Nanobody variants against a DUF910 family protein

Our target is a DUF910 family protein from Bacillales: MKSYFDVQQLLKRYGTVIYTGDRALDLELMEEEVNELNRMGMIDKQVFLQARIVLREEKRKAGS

Our starting nanobody, numbered sequentially along its chain, is: QVQLVESGGGLVQAGGSLRLSCAASGFTGSPDISGWYRQAPGKQRELVAAIDNGGITYYADFVKGRFTISRGNAKNTVYLQMNSLSVEDTAVYYCATDEEDGGRLFTEQYWGQGTQVTVSS

Co-folded model of the target and the binder:
């Protein structure tokens, strides 16, 4: 898992598509959904870490 | 205030080893993801390794088993053991730590000032 697209595909696999037209809002919603998948035990801890890293980098680009 | 201080950089011959340390202080919340990044002249900054508060680790592909990230016990210290260094590892190495706040994973990211690693052939 290395890109924003990979995180989008992960969430789509679990039935979630996020596109509000606002990149910052989309990133926050994606973080919340990734956290929820982890809390429910739906994804590996490695996948959870990698997804958080990708989203953090995208937030830095969007909010810097 | 949160401060991250890197140490352990320097000049080393190819094939050698260095151990970087990142001492963190001043957190009001819990540290979450800590990581080492590097930036070589003329290149973009890139992730080298990361560790979360549960001890799960991630390494960039170029590490190829040569580096190990670890966390000190109660000291809020993160280490990067670098073995089998090559000229291509020459860069400024930065540590960074995210802070968890109120159930959100990333409320603030803090960076150190960097430590220079230079590998000579």
């Amino acid at each position: 898992m290395k890109s924003y697209f990979d995180v989008q595909q992960l969430l789509k696999r679990y039935g979630t598509v996020i596109y509000t037209g606002d990149r910052a809002l989309d990133l926050e919603l994606m973080e919340e959904e990734v956290n929820e998948l982890n809390r429910m035990g739906m994804i590996d801890k490695q996948v959870f870490l990698q997804a958080r890293i990708v989203l953090r980098e995208e937030k830095r680009k969007a909010g810097s | 205030q949160v401060q991250l201080v890197e140490s352990g950089g320097g000049l080393v011959q190819a094939g050698g080893s260095l151990r970087l340390s990142c001492a963190a202080s001043g957190f009001t919340g819990s540290p979450d993801i800590s990581g080492w990044y590097r930036q070589a002249p003329g290149k973009q900054r890139e992730l080298v390794a990361a560790i979360d508060n549960g001890g799960i680790t991630y390494y960039a592909d170029f590490v190829k088993g040569r580096f190990t990230i670890s966390r000190g016990n109660a000291k809020n210290t993160v280490y990067l053991q670098m073995n089998s260094l090559s000229v291509e590892d020459t860069a400024v190495y930065y540590c960074a730590t995210d802070e968890e706040d109120g159930g959100r994973l990333f409320t603030e990211q803090y960076w150190g000032q960097g430590t220079q690693v230079t590998v000579s052939s």

Every structure and every effect on binding here is a computed estimate, and none has been tested by experiment.

We begin with I33Q/R104Y/L105W. The binder's I33, in CDR1, rests against target L49 and R52. In CDR3, R104 forms a salt bridge with target E32, and L105 lies against target N35 and R52. Carrying these mutations, the binder is predicted to attach less firmly, so the start remains our working design. The modelled complex is too uncertain to read contacts from, and we cannot blame any one mutation.

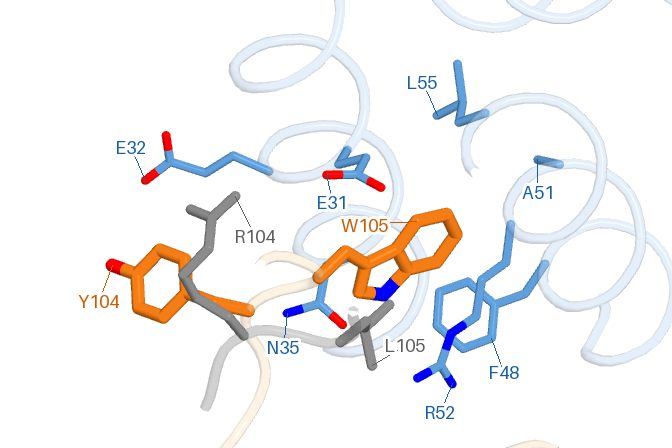
L105W and R104Y near target E32, N35 and R52, with old side chains gray, new ones orange and target residues blue. In every panel, a dashed line is a polar contact in that particular model; a bond that most other predictions lack is treated as absent in the text.

The second trial is Y58W, in CDR2, where the tyrosine touches target L49 and Q50. The predicted effect on binding is about neutral, and we keep the tyrosine. Tryptophan holds on to target L49 and trades Q50 for I53, which suggests that either aromatic ring can cover this largely nonpolar patch.

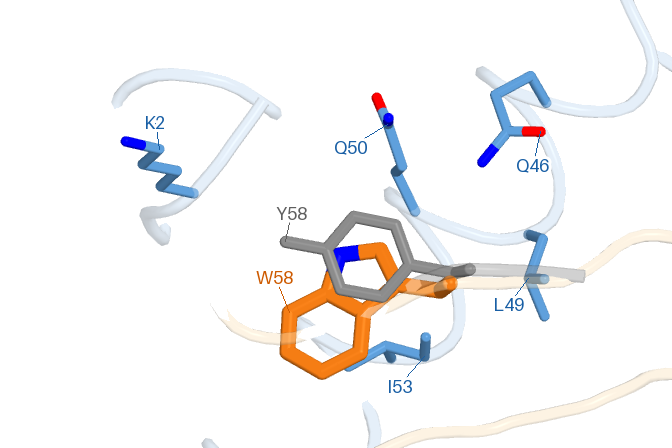
Y58W with target L49, Q50 and I53.

Next comes I56T/D98S/R104L. In CDR2, I56 sits against target K45 and Q46. In CDR3, D98 lies along target R56 and pairs with its charge, while R104 pairs with target E32. For this binder, the computed association is on par with the working design, which stays as it is. Threonine keeps both neighbors and adds target L49, serine hydrogen-bonds to target R56, and leucine leans on target E32. Binder I33 also reaches target R56, so the new contacts may offset the lost salt bridges.

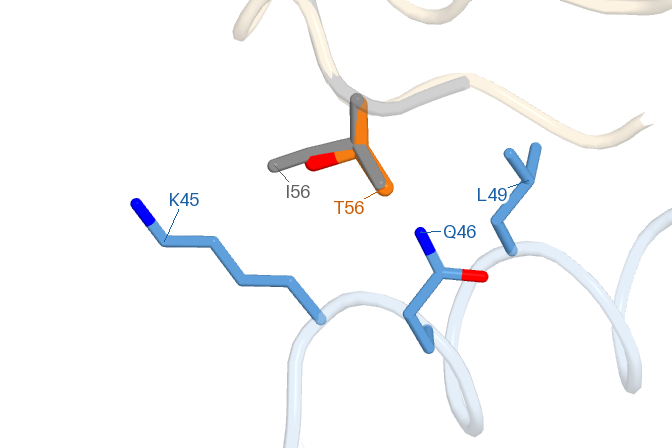
I56T with target K45, Q46 and L49.

Now a single change is made, L105I, at the leucine beside target N35 and R52. The expected outcome for binding is essentially no change, and leucine stays. Isoleucine only grazes target E31, N35, F48 and R52, so snug packing at this position seems to contribute little.

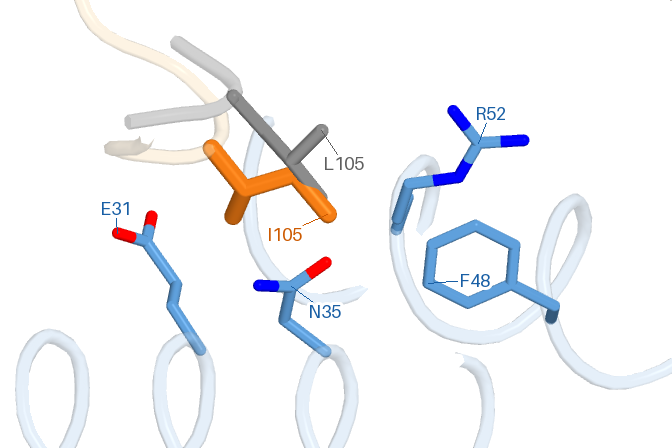
L105I with target E31, N35, F48 and R52.

The fifth trial, D32F, replaces a CDR1 aspartate that forms a salt bridge with target R52. In this variant, predicted recognition of the target is about equal to that of the working design, and we leave the mutation aside. The ring settles against target F48, while binder D98 picks up the bridge to target R52, probably covering for the missing acid.

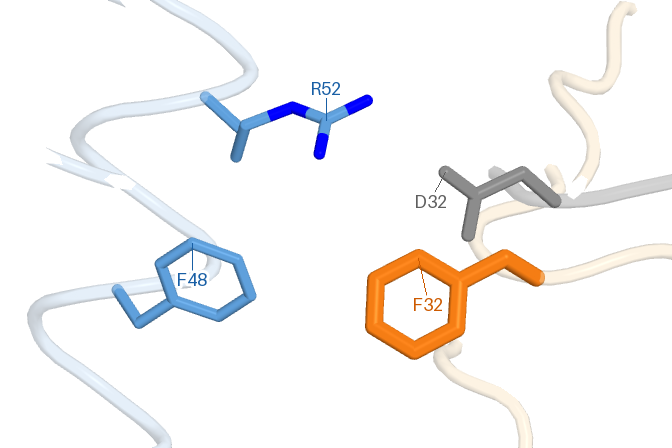
D32F with target F48 and R52.

At the same position, D32G removes the side chain that pairs with target R52 altogether. With glycine here, the binder is expected to hold more firmly, and this becomes the working design. Glycine itself makes no lasting contact, but binder E100 now pairs with target R52, and binder F106 and T107 make backbone hydrogen bonds to target R56. The benefit looks indirect, perhaps because CDR3 has room to settle differently.

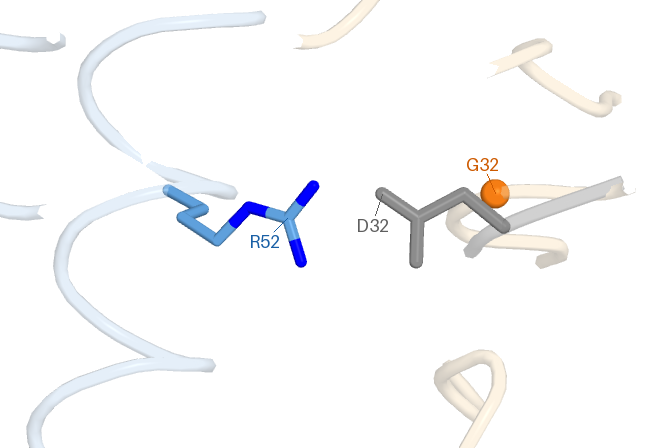
D32G with target R52.

We turn to Q109R, in CDR3, where the glutamine rests on target R56 and hydrogen-bonds to target R60. The computed effect on binding is unfavorable, so glutamine stays. Arginine loses the hydrogen bond and merely brushes target R56. A likely reason is that it brings a positive charge up to two target arginines, where a neutral amide can accept a hydrogen bond without repulsion.

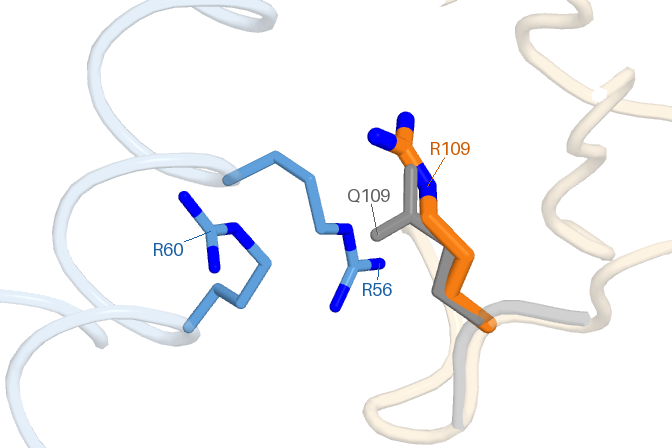
Q109R with target R56 and R60.

The eighth trial is R104G. In the working design, this arginine forms salt bridges with target E28 and E32. For the binder carrying R104G, association is predicted to be favored over the working design, and we carry it forward. Glycine makes a backbone hydrogen bond to target N35, replacing one from binder G103. Binder D52 gains a bridge to target R52, and binder E100 meets and pairs with target R56. Meanwhile, binder L105 leaves target R52, and binder F106 loses its backbone bond to target R56. Glycine's flexibility may allow a loop arrangement worth more than the arginine's salt bridges.

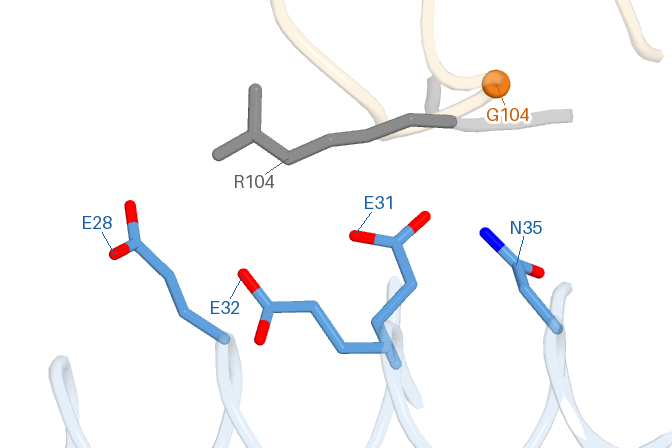
R104G with target E28, E31, E32 and N35.

Now consider G32D/E100L/L105K. At this point G32 has no stable partner, E100 pairs with target R52 and R56 while lying against the latter, and L105 touches target E31 and E32. The modelled outcome for binding is an improvement, and all three mutations enter the working design. The restored D32 bridges to both target R52 and R56, L100 only skims target R56, and K105 pairs with target E28. Backbone hydrogen bonds from binder G104 to target N35 and from binder F106 to target E31 disappear. Plausibly D32 takes over the job of E100 while lysine suits the acidic patch, but the trial does not separate their contributions.

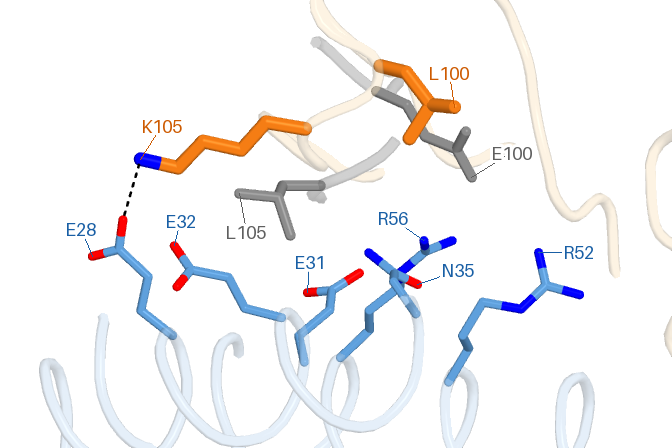
L105K and E100L with target E28, E31, E32, R52 and R56.

The tenth trial is I56N/T57V/L100W. Binder I56 lies against target K45, Q46 and L49, binder T57 makes a backbone hydrogen bond to target Q46, and binder L100 just reaches target R56. In this variant, predicted recognition is far poorer than in the working design, and we keep none of it. Asparagine retains only target K45, valine loses the hydrogen bond and grazes target Q46 and L49, and tryptophan finds no consistent partner. Binder I33 gains target I53 and R56, but binder D61 and F106 let go of target K2 and K59, respectively. A loosened CDR2 could explain the decline, though the tryptophan may share the blame.

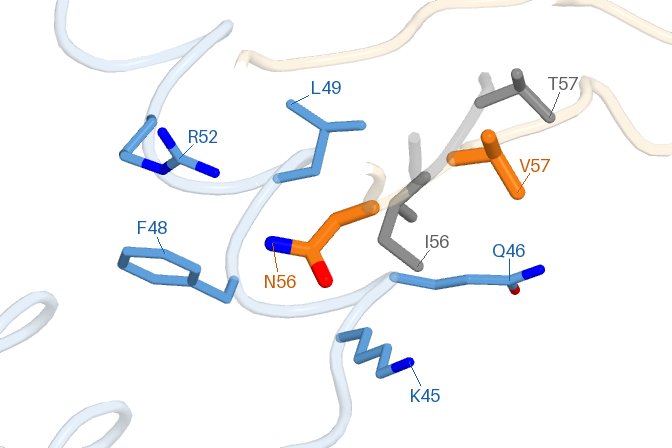
I56N and T57V with target K45, Q46 and L49.

Next is D98W, at the aspartate that lies along target R56 and pairs with it. Carrying D98W, the binder is predicted to attach far less firmly, so aspartate stays. No reliable bound arrangement emerges to show us why. Serine was tolerated here alongside other mutations in an earlier design, so the trouble may be the ring's bulk, or the loss of a small polar partner for the arginine, more than charge alone.

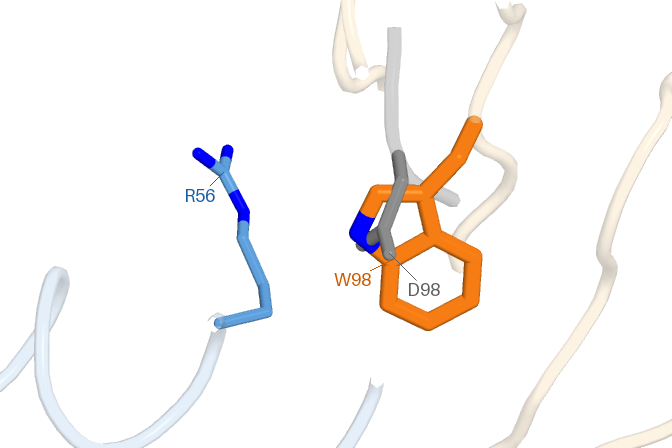
D98W with target R56.

The twelfth trial, D52N, swaps an acid for its amide in CDR2, where binder D52 forms a salt bridge with target R52. The expected effect on binding is strongly unfavorable, and we keep the acid. Asparagine loses the bridge and makes only glancing contact with target L49. Because the two side chains are nearly the same size and shape, this points to the negative charge as what matters.

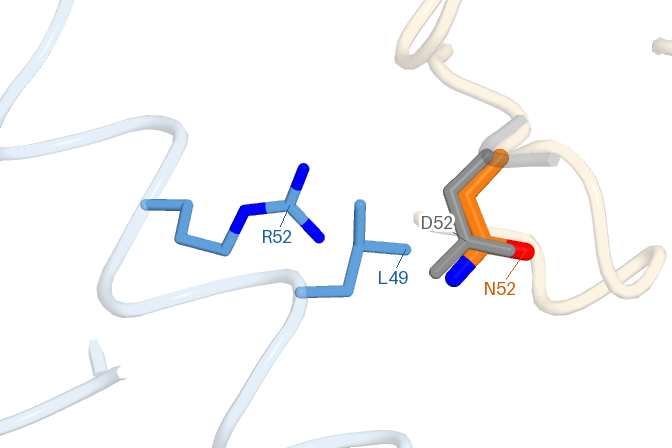
D52N with target L49 and R52.

We return to CDR1 with D32Y, replacing the aspartate that now pairs with target R52 and R56. Here the computed association is heavily disfavored relative to the working design, which we retain. Tyrosine makes no persistent contact, binder I33 and D52 both lose target R52, and binder F106 loses target K59. New contacts do form, from binder Y37, A50 and D61 to target E57, I53 and K2, respectively. Why was phenylalanine tolerated earlier, and glycine helpful? Those designs still had E100, and without that acid the binder probably depends much more on D32.

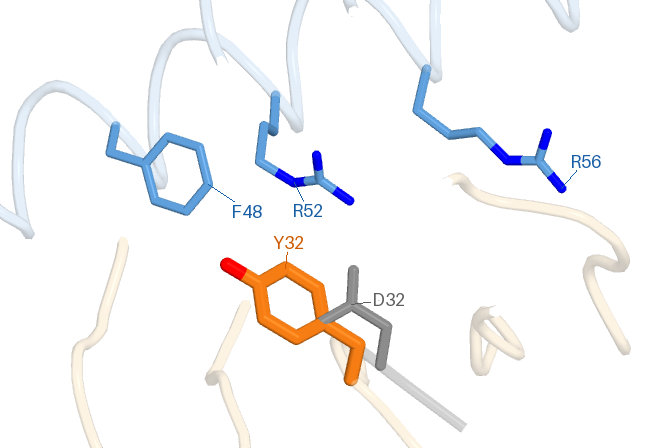
D32Y with target F48, R52 and R56.

One residue along, I33L changes the isoleucine that rests on target L49 and R52. The predicted outcome for binding is a decline, so isoleucine stays. Leucine keeps target L49 but shifts from R52 to I53. Since these side chains are isomers, the difference is likely one of shape, with isoleucine's branching better placed to support the target arginine.

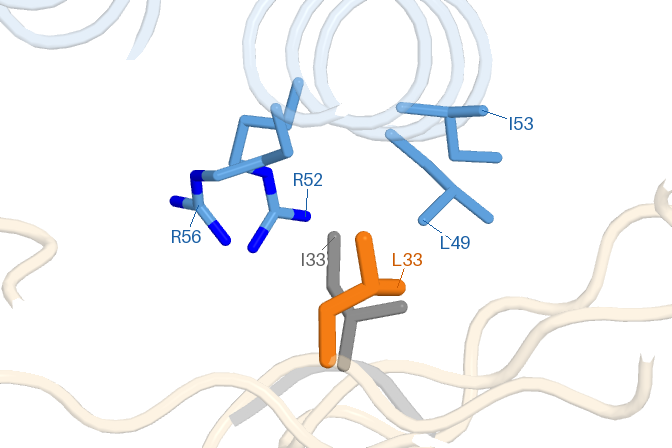
I33L with target L49, R52 and I53.

The fifteenth trial, I56V, trims the side chain that covers target K45, Q46 and L49. In this variant, modelled recognition roughly matches that of the working design, which is unchanged. Valine reaches the same residues, so isoleucine's extra carbon appears dispensable.

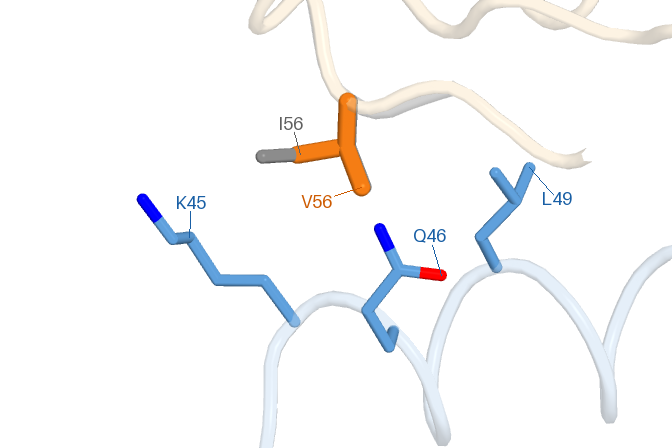
I56V with target K45, Q46 and L49.

With I56S, a small polar side chain replaces that same isoleucine against target K45, Q46 and L49. This binder is expected to hold far less firmly, and we set it aside. Serine hardly reaches any of those residues. It probably offers too little nonpolar surface, whereas threonine, with an added methyl group, maintained the packing in the third trial.

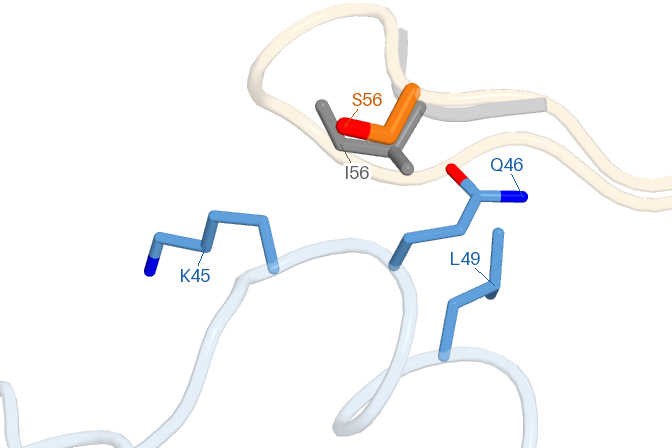
I56S with target K45, Q46 and L49.

Then I56K puts a long, positively charged side chain where isoleucine meets target K45, Q46 and L49. The predicted effect on binding is about neutral, and isoleucine stays. Lysine preserves all those contacts despite the target lysine nearby. Presumably its hydrocarbon stem does the packing while its charged tip points toward solvent.

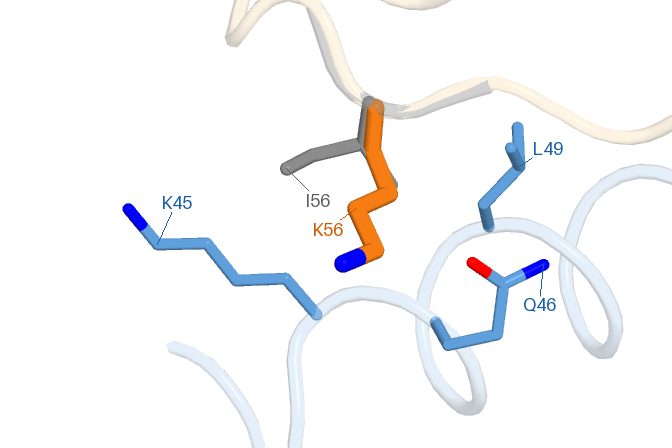
I56K with target K45, Q46 and L49.

The best design overall is the one from the ninth trial. It differs from the start by E100L/R104G/L105K, position 32 having returned to aspartate. It is predicted to bind far better than the start, and its interface is modelled with confidence.

Its sequence is: QVQLVESGGGLVQAGGSLRLSCAASGFTGSPDISGWYRQAPGKQRELVAAIDNGGITYYADFVKGRFTISRGNAKNTVYLQMNSLSVEDTAVYYCATDELDGGGKFTEQYWGQGTQVTVSS

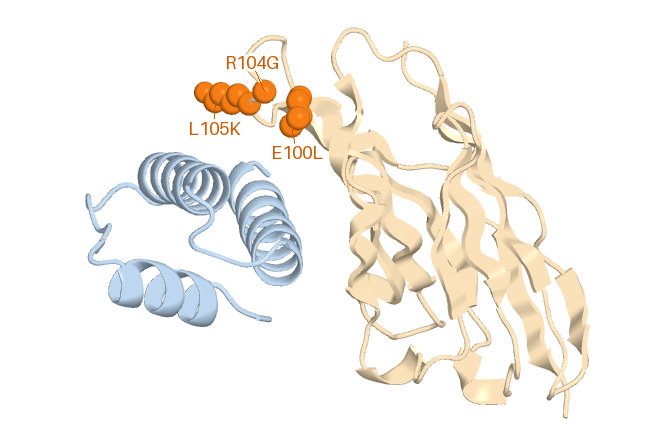
The whole final complex, with the target pale blue, the binder pale orange and the side chains that differ from the start shown as orange spheres.

So what does this target want from a binder? Above all, the predictions favor small acidic side chains around target R52 and R56, supplied by binder D32, D52 and D98. Beside them, they favor nonpolar packing along the target helix from K45 to I53: isoleucine at binder position 33, an aromatic ring at 58, and enough hydrocarbon at 56, where isoleucine, valine and lysine all serve. In CDR3, they favor glycine at 104 and a neutral hydrogen-bonding glutamine at 109. Lysine at 105 complements target E28, although its benefit is never isolated.

Binder L47, D61, F106 and W111 also contact the target, at I53, K2, R56 and K59, and R60 in turn, but no trial varies them. The backbone bond from binder T57 to target Q46 is likewise not tested alone. The predictions argue against neutralizing binder D52, putting a bulky ring at 98, shrinking 56 to serine, or adding positive charge at 109. They also suggest giving up the acid at 32 only when another is placed to take over its work.